Interviewer: The target is a flavodoxin family protein from Campylobacteraceae.

Target sequence: MKNLVLYDSLTGNTKKVANAIASSLNCDIKGIDEKLNLDDYERVIFGFFVDKGLMSQKAKDIAIKIKDKKVGIFFTLGAEPNSQHADKCKARARDFFEKNSNLVEEIFCSQGAIDPKLIEKMKQIAQNSGQTIEPKREARWSEAASHPDENDLKNAVKAFAKFR

Starting minibinder sequence: SESYRLFSALVRELLQEIGGHEAMIELAEFVIDQHEGELRADARARFSEVFFGPGSEKLSDEELRRRVNAVLDVIDAKTEALERQ

A model of the two together, with the target as the first chain:
Amino acid sequence: MKNLVLYDSLTGNTKKVANAIASSLNCDIKGIDEKLNLDDYERVIFGFFVDKGLMSQKAKDIAIKIKDKKVGIFFTLGAEPNSQHADKCKARARDFFEKNSNLVEEIFCSQGAIDPKLIEKMKQIAQNSGQTIEPKREARWSEAASHPDENDLKNAVKAFAKFR
Amino acid sequence: SESYRLFSALVRELLQEIGGHEAMIELAEFVIDQHEGELRADARARFSEVFFGPGSEKLSDEELRRRVNAVLDVIDAKTEALERQ
């Protein structure tokens, strides 16, 4: 079966995950801005960063062309992979592809980095206003700054290994 | 307090500079952290409705900011009322 990893990445986080999956499957990989003939592929593994609870509009404009195929889905977001936000995103992504007569075979969520400029600005706000940052918040910001890490990439490879 | 009023003002300033659900959710969590007890629970419920309630995925950034500011208005008023007790 001929597989394609197709991804939309803003900061490189989704691209890192896409590369790990494609290397493991020894399959073609393309960004959504590249020229693409979907008829060449029986399975598309579509990857995106979360924008307003699903993929970007640019990503949607390409993803809507995927129909009558086997589909794997992966995405990156700043929230925890087992959070309410992640669960909502998984449900929306499944629905998006299934409405186009695709068979969704796998969905994987990887935590991406939180924008370090945002974190720095929030730290500045706490300092300037005399507010403290809870230890759990500091730990979350430190953890998110390191994602996607090696373990995230290994988990993505594991999730899609059945497509070999 | 004047400390909290400055905090709220700086949060609103940052809110105008950021876009997208994820950034605004992070900022909202930061605000929630500043409160305890019933006010913390109320803040979380109100922000959850903004980000995860029906139709939230269709909001523009500007509409989302407007709703986040509305929640901040409620939290600010409740914070002021508690400080007067």
């Amino acid at each position: 079966m001929k597989n394609l990893v197709l991804y939309d990445s803003l900061t490189g986080n989704t691209k890192k995950v896409a590369n790990a999956i494609a290397s493991s499957l020894n399959c073609d990989i393309k960004g959504i801005d590249e020229k693409l003939n979907l008829d060449d592929y029986e399975r598309v593994i579509f990857g995106f960063f979360v924008d307003k609870g699903l993929m970007s509009q640019k990503a949607k404009d390409i993803a809507i062309k995927i129909k009558d195929k086997k589909v794997g889905i992966f995405f990156t977001l700043g929230a925890e992979p087992n959070s309410q936000h992640a669960d909502k995103c998984k449900a929306r992504a499944r629905d998006f592809f299934e409405k186009n007569s695709n068979l969704v075979e796998e969905i994987f969520c990887s935590q991406g980095a939180i924008d370090p400029k945002l974190i720095e600005k929030m730290k500045q706000i706490a300092q300037n206003s005399g507010q403290t940052i809870e230890p759990k918040r500091e730990a979350r910001w430190s953890e998110a700054a390191s994602h996607p890490d090696e373990n995230d990439l290994k988990n993505a490879v594991k999730a899609f290994a059945k497509f070999r | 307090s004047e400390s909290y009023r400055l905090f709220s003002a700086l949060v609103r300033e940052l809110l105008q500079e950021i876009g997208g659900h994820e950034a605004m959710i992070e900022l909202a969590e930061f605000v929630i952290d500043q409160h305890e007890g019933e006010l913390r629970a109320d803040a979380r419920a109100r922000f959850s409705e903004v980000f995860f309630g029906p139709g939230s995925e269709k909001l523009s950034d500007e509409e989302l900011r407007r709703r986040v500011n509305a929640v901040l208005d409620v939290i600010d008023a409740k914070t002021e009322a508690l400080e007067r007790q």

Designer: All structures and outcomes here come from computed predictions rather than measurements.

Interviewer: Would you expect the binder mutation S60Y to destabilise the complex?

Designer: Yes, it is predicted to be greatly destabilised. The binder's S60 sits in a loop and only grazes target K52. With tyrosine there, no reliable binding arrangement emerges. The ring may be too bulky for the loop, but the contacts don't establish that. The starting design remains the baseline.

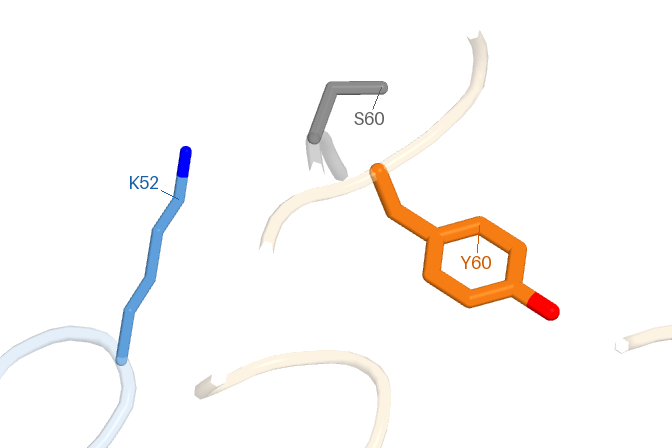
S60Y beside target K52, with the variant laid onto the earlier design's pose, the old side chain gray, the new one orange and the target residue blue. These views use one predicted model apiece and draw its polar contacts as dashes; the description keeps to bonds found in a majority of the models.

Interviewer: Is combining H21F, I25M and E57S harmful or helpful?

Designer: Neither, by the prediction. In binder helix 2, F21 keeps the contact with target K52 and adds target H85, which M25 touches as isoleucine does. In the loop, S57 gives up a salt bridge to target R92. Gains and losses may cancel, and the baseline stays.

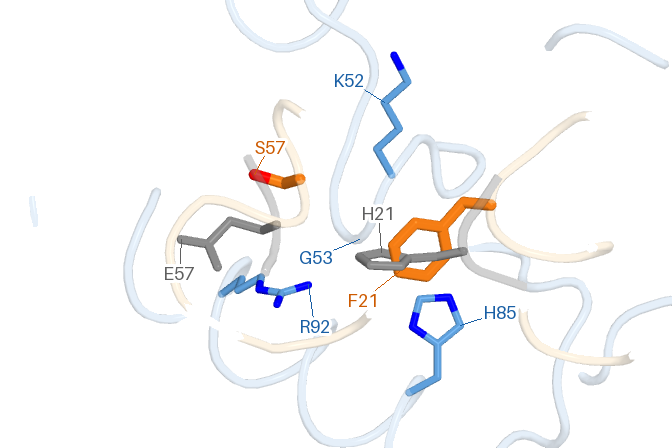
H21F and E57S with target K52, G53, H85 and R92.

Interviewer: True or false: the L59F design and the baseline bind about equally?

Designer: True, as modelled. Either side chain at this loop position only brushes target K52. Binder E22 gains a hydrogen bond to target H85 without evident benefit, so L59 stays.

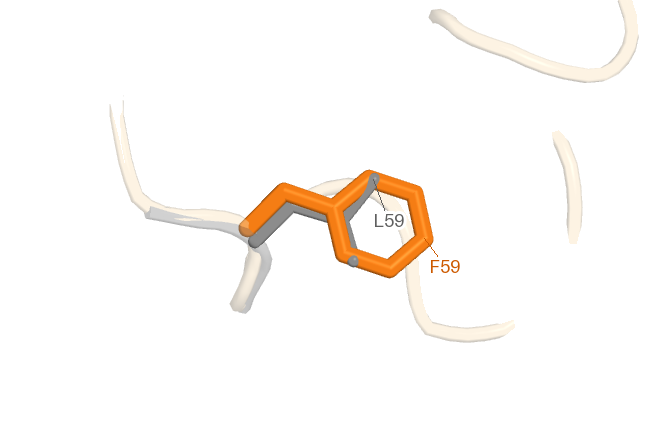
L59F, with no target residue near enough to draw.

Interviewer: Would you expect F52D to destabilise the complex?

Designer: No, it is predicted to be stabilised. Binder F52, in helix 3, rests against target Q84 and H85. Aspartate hydrogen-bonds to H85, touches K88 and forms a salt bridge with R92, while binder E22 also gains a hydrogen bond to H85. This basic patch probably suits a carboxylate better than an aromatic ring. D52 joins the baseline.

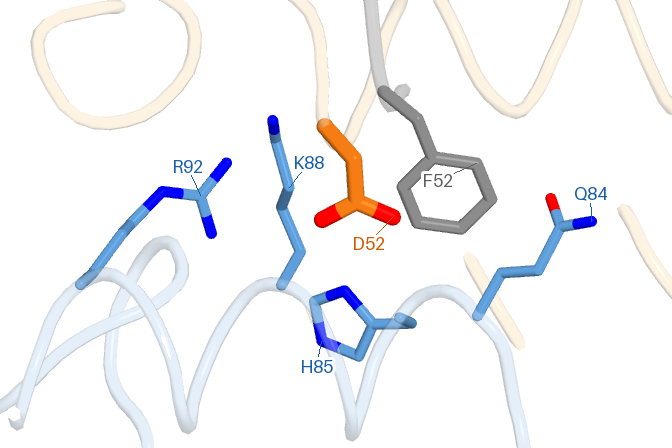
F52D with target Q84, H85, K88 and R92.

Interviewer: Are I25N, E29Q and F30I together harmful or helpful?

Designer: Very harmful, in the prediction, which finds no dependable complex. In the baseline's helix 2, I25 lies against target H85, E29 pairs with target R137, and F30 nestles among target M122, I125, A126 and W141. Losing nonpolar surface, a charge or the ring could each matter. None is kept.

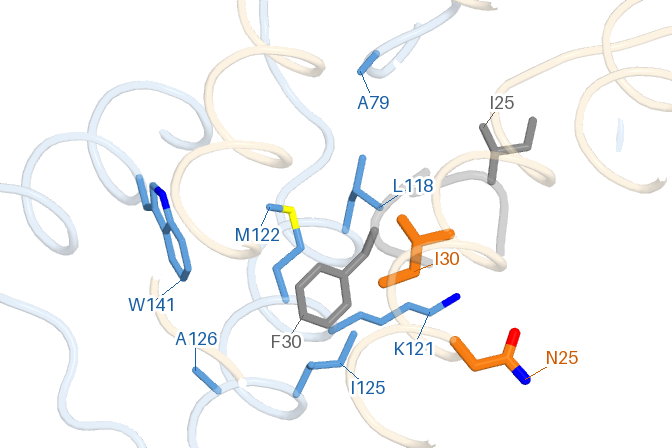
F30I and I25N with target residues including A79, M122, I125, A126 and W141.

Interviewer: Claim: a design with L10Q, H21A and D52Y binds about as well as the baseline. True or false?

Designer: False; it is predicted to bind worse. Binder Q10 still touches target I125 and adds a hydrogen bond to N128, and A21 still meets target K52. Y52 touches target H85 but loses the hydrogen bond there and the R92 salt bridge. That loss is a plausible cause, though not isolated. The baseline holds.

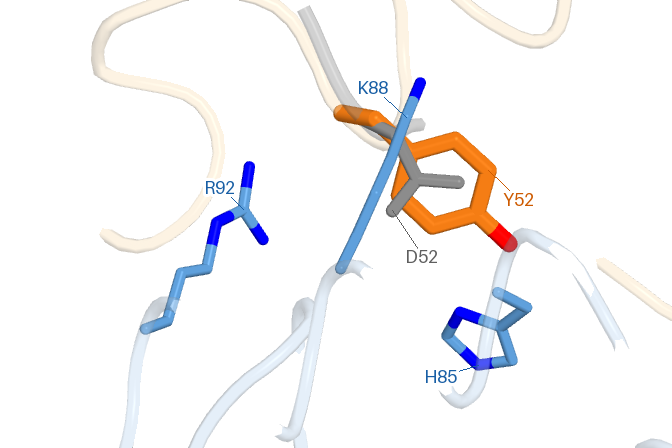
D52Y with target H85, K88 and R92.

Interviewer: Should E57T make the complex less stable?

Designer: No, the computed complex is more stable. This loop residue trades its salt bridge with target R92 for close contact with target G53 and R92, while binder E26 loses touch with target I114. Since binder D52 already pairs with R92, a second acid may be worth less than a compact side chain. T57 is carried forward.

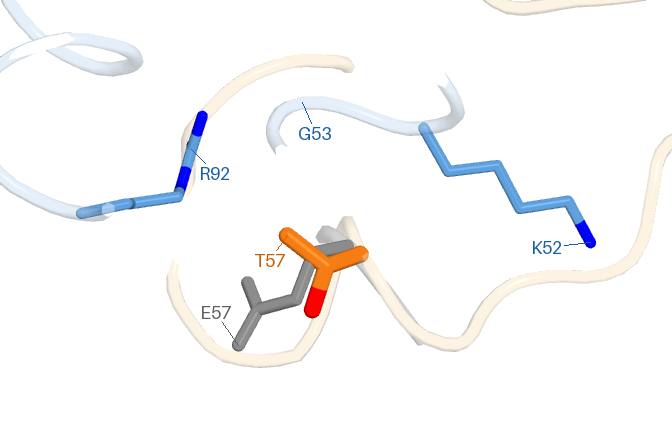
E57T with target K52, G53 and R92.

Interviewer: Is I25T harmful or helpful?

Designer: Very harmful to predicted binding. Threonine loses isoleucine's steady contact with target H85. Binder E22 also loses a hydrogen bond to the backbone of target A79, and binder D52 and T57 shed contacts too. A larger nonpolar side chain here seems to seat the surrounding interface. I25 stays.

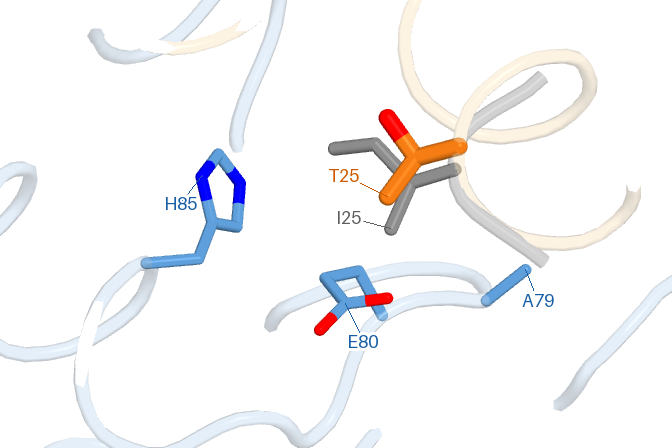
I25T with target A79, E80 and H85.

Interviewer: True or false: I32T leaves binding about the same?

Designer: True, as predicted. This is the same substitution in the same helix, but neither residue at binder position 32 makes lasting contact with the target, which probably explains the tolerance. The baseline is unchanged.

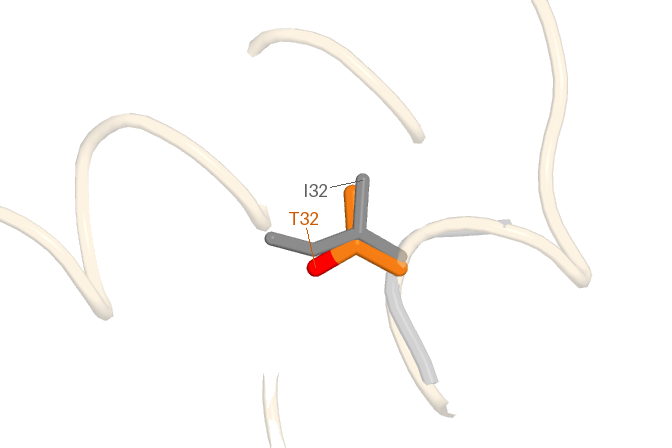
I32T, with no target residue close enough to show.

Interviewer: Would you expect L6V, E17W and D33N together to destabilise the complex?

Designer: Yes, severely: the prediction settles on no credible binding arrangement. In the baseline's helix 1, L6 touches target S129 and E17 pairs with target K121. In helix 2, D33 pairs with target R137. Removing those charges or adding a bulky tryptophan could be responsible, but the effects can't be separated. The design is dropped.

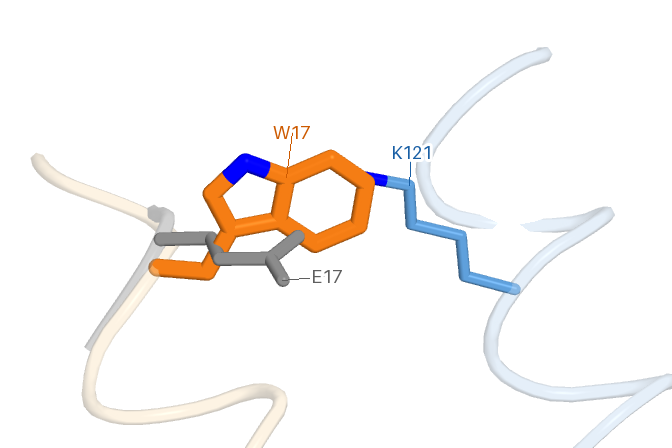
E17W beside target K121, with the variant laid onto the earlier design's pose.

Interviewer: Is the combination of L6K, H21S and I25L harmful or helpful?

Designer: Helpful, according to the prediction. Binder K6 keeps the contact with target S129 and hydrogen-bonds to the backbone of target N128. S21 adds a hydrogen bond to the backbone of target K52, and L25 preserves the contact with target H85. Binder E22 also gains contact with target L77. Added polar bonds alongside preserved packing may explain the gain, though no single mutation can be credited. All three enter the baseline.

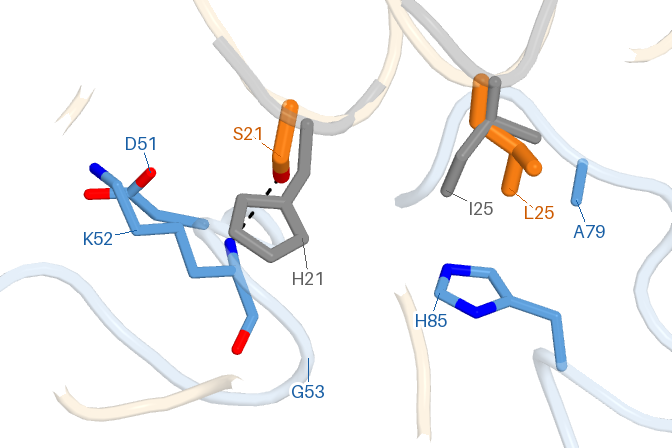
H21S and I25L with target D51, K52, G53, A79 and H85.

Interviewer: Claim: the K6S design and this baseline bind about equally. True or false?

Designer: True; predicted binding is similar. Serine loses the hydrogen bond and only skims target N128 and S129, while binder F30 regains contact with target A126. The lysine's contacts therefore look dispensable, although K6 stays in the baseline.

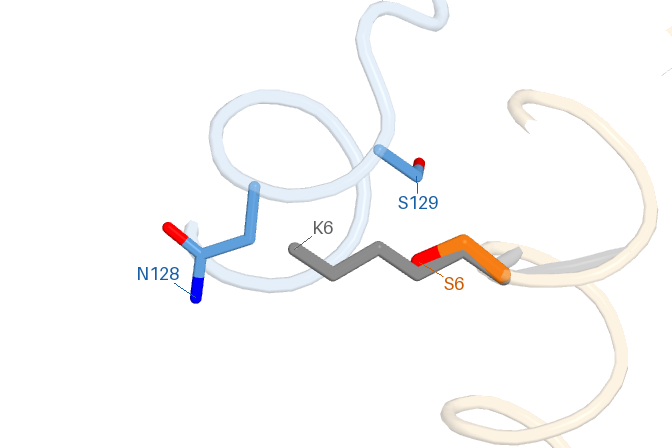
K6S with target N128 and S129.

Interviewer: Would K6L, D52F and T57E together destabilise the complex?

Designer: Yes, a large loss of stability is predicted. All three restore starting residues. L6 loses the bond to target N128, and F52 loses the hydrogen bond to target H85 and the salt bridge to R92. E57 pairs with R92 but leaves target L54 and K60. The earlier single mutations point to binder positions 52 and 57 as the likelier causes. The baseline stands.

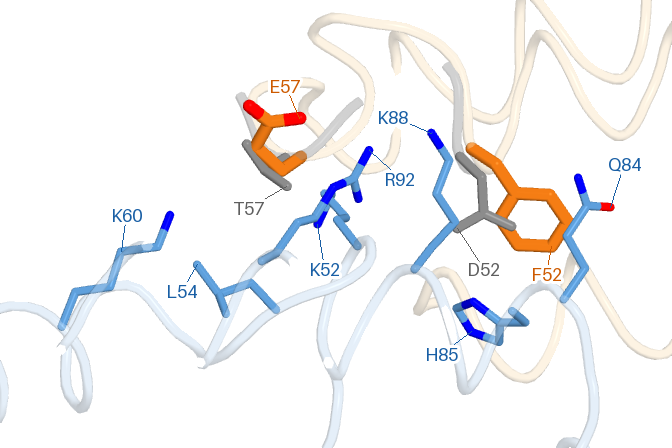
D52F and T57E with target residues including L54, K60, H85, K88 and R92.

Interviewer: Do E17D, L25Q and D52E together harm or help?

Designer: They do considerable harm to predicted binding. The shorter D17 no longer reaches target K121, and polar Q25 scarcely meets target H85. E52 keeps polar bonds to target H85 and R92 but loses the close packing there and at K88. Keeping a charge may not suffice when its reach changes, though Q25 alone could explain the result. None is adopted.

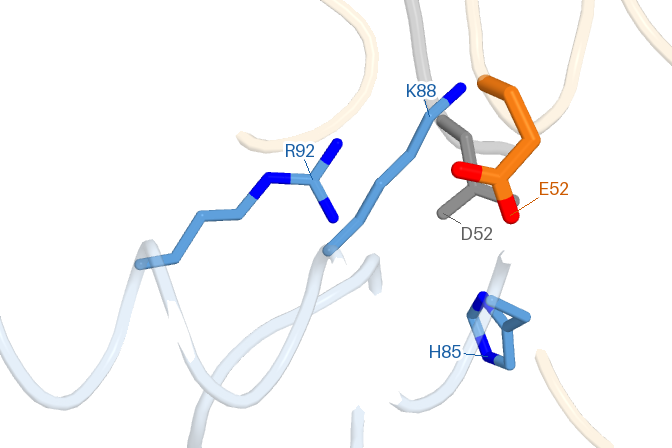
D52E with target H85, K88 and R92.

Interviewer: True or false: the S60T design roughly matches the baseline?

Designer: True, in computed binding. Threonine, like serine, only grazes target K52, and binder D52 loses some packing against target R92 at no clear cost. Given the tyrosine result, this loop position may tolerate only small residues. S60 stays.

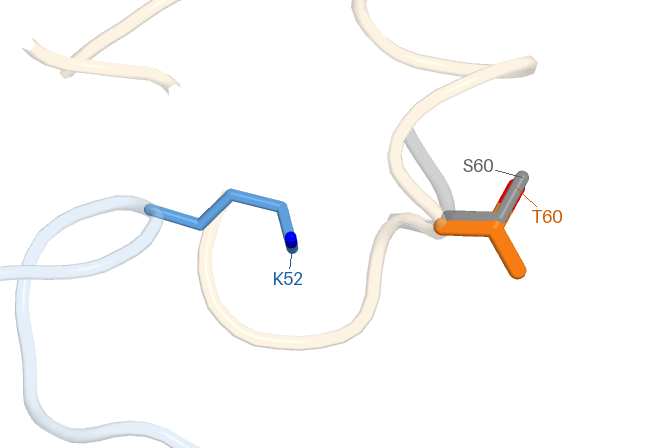
S60T beside target K52.

Interviewer: Would you expect R40K to destabilise the complex?

Designer: No, predicted stability stays about the same. Both residues form a salt bridge from binder helix 3 to target E134, so either positive side chain seems to serve. The baseline keeps R40.

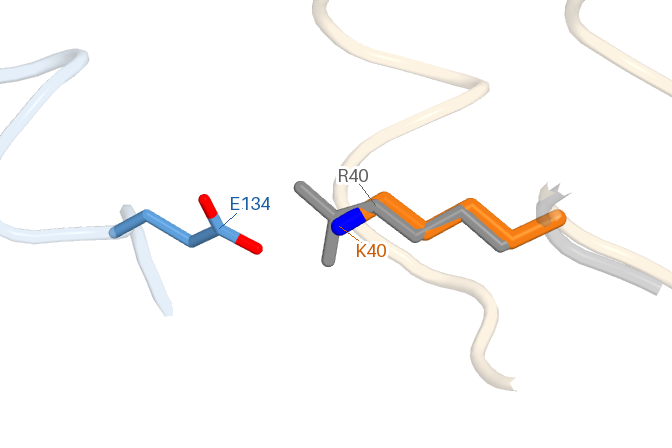
R40K beside target E134.

Interviewer: Is D33G harmful or helpful?

Designer: Neither, as modelled. Glycine loses the salt bridge to target R137, but also removes a negative charge close to target E134. Lost attraction and relieved repulsion may offset each other. D33 is retained.

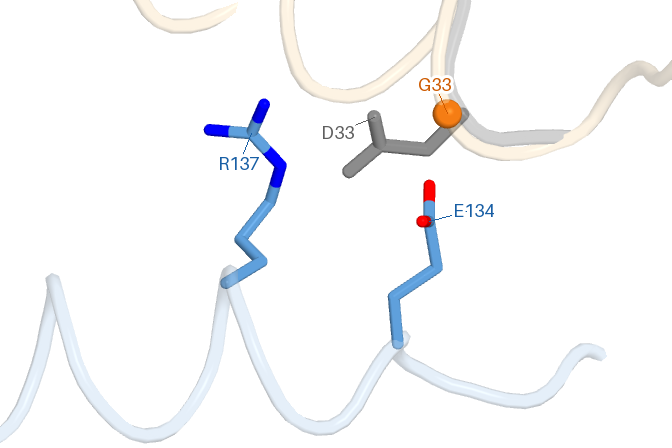
D33G with target E134 and R137.

Interviewer: Claim: the S56D design and the baseline bind about equally. True or false?

Designer: False; it is expected to bind worse. Binder S56, in the loop, lightly touches target K52 and R92, whereas aspartate makes no steady contact. Binder D52 loses its salt bridge to R92, and T57 its backbone hydrogen bond to target K60. The added charge may disturb the loop and its neighbours. S56 stays.

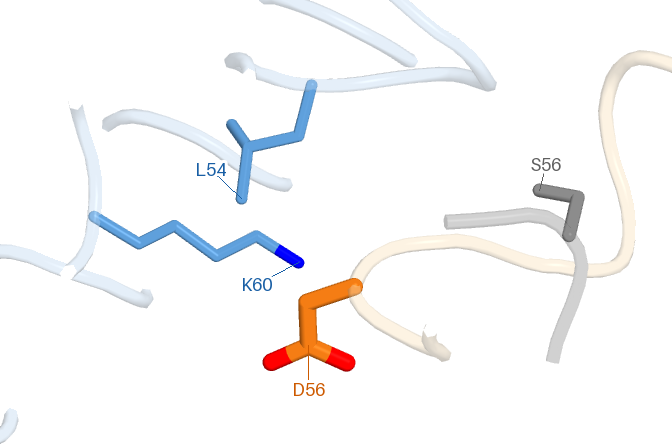
S56D with target L54 and K60, with the old binder laid onto the new pose.

Interviewer: Which design comes out best overall?

Designer: The one carrying L6K, H21S, I25L, F52D and E57T. It is predicted to bind far better than the start, with a confidently modelled interface.

Final sequence: SESYRKFSALVRELLQEIGGSEAMLELAEFVIDQHEGELRADARARFSEVFDGPGSTKLSDEELRRRVNAVLDVIDAKTEALERQ

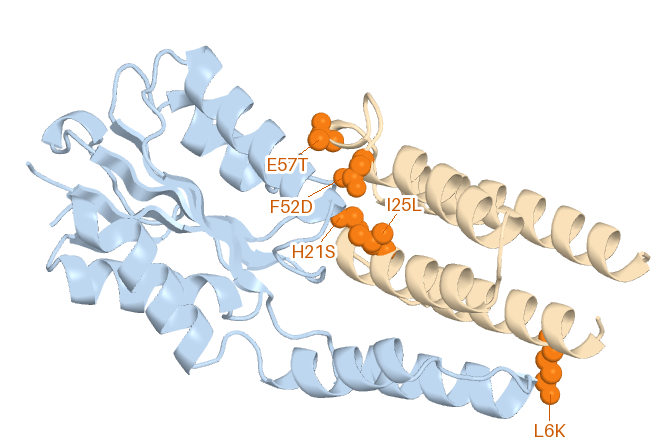
The whole final complex, with the target pale blue, the binder pale orange and side chains that differ from the start as orange spheres.

Interviewer: What does this target want from a binder?

Designer: The predictions most clearly favor aspartate at binder position 52, facing target H85, K88 and R92, threonine at 57, and a sizeable nonpolar residue such as leucine or isoleucine at 25, against target H85. Serine at 21 and lysine at 6 bond to the target backbone, but their benefit appears only in combination, and serine serves about equally at 6.

The favored design also sets binder F7, L10, L14, L27 and F30 against the nonpolar patch around target L118, M122, I125 and W141. Binder E17 pairs with target K121, E22 bonds to target G78 and H85, and E26 and E29 pair with target R137. None of these binder residues is changed alone, so their individual importance is inferred.

Binder positions 32, 33, 40 and 59 tolerate the single mutations tried. The predictions argue against polar residues at 25, aromatic rings at 52, aspartate at 56 and tyrosine at 60.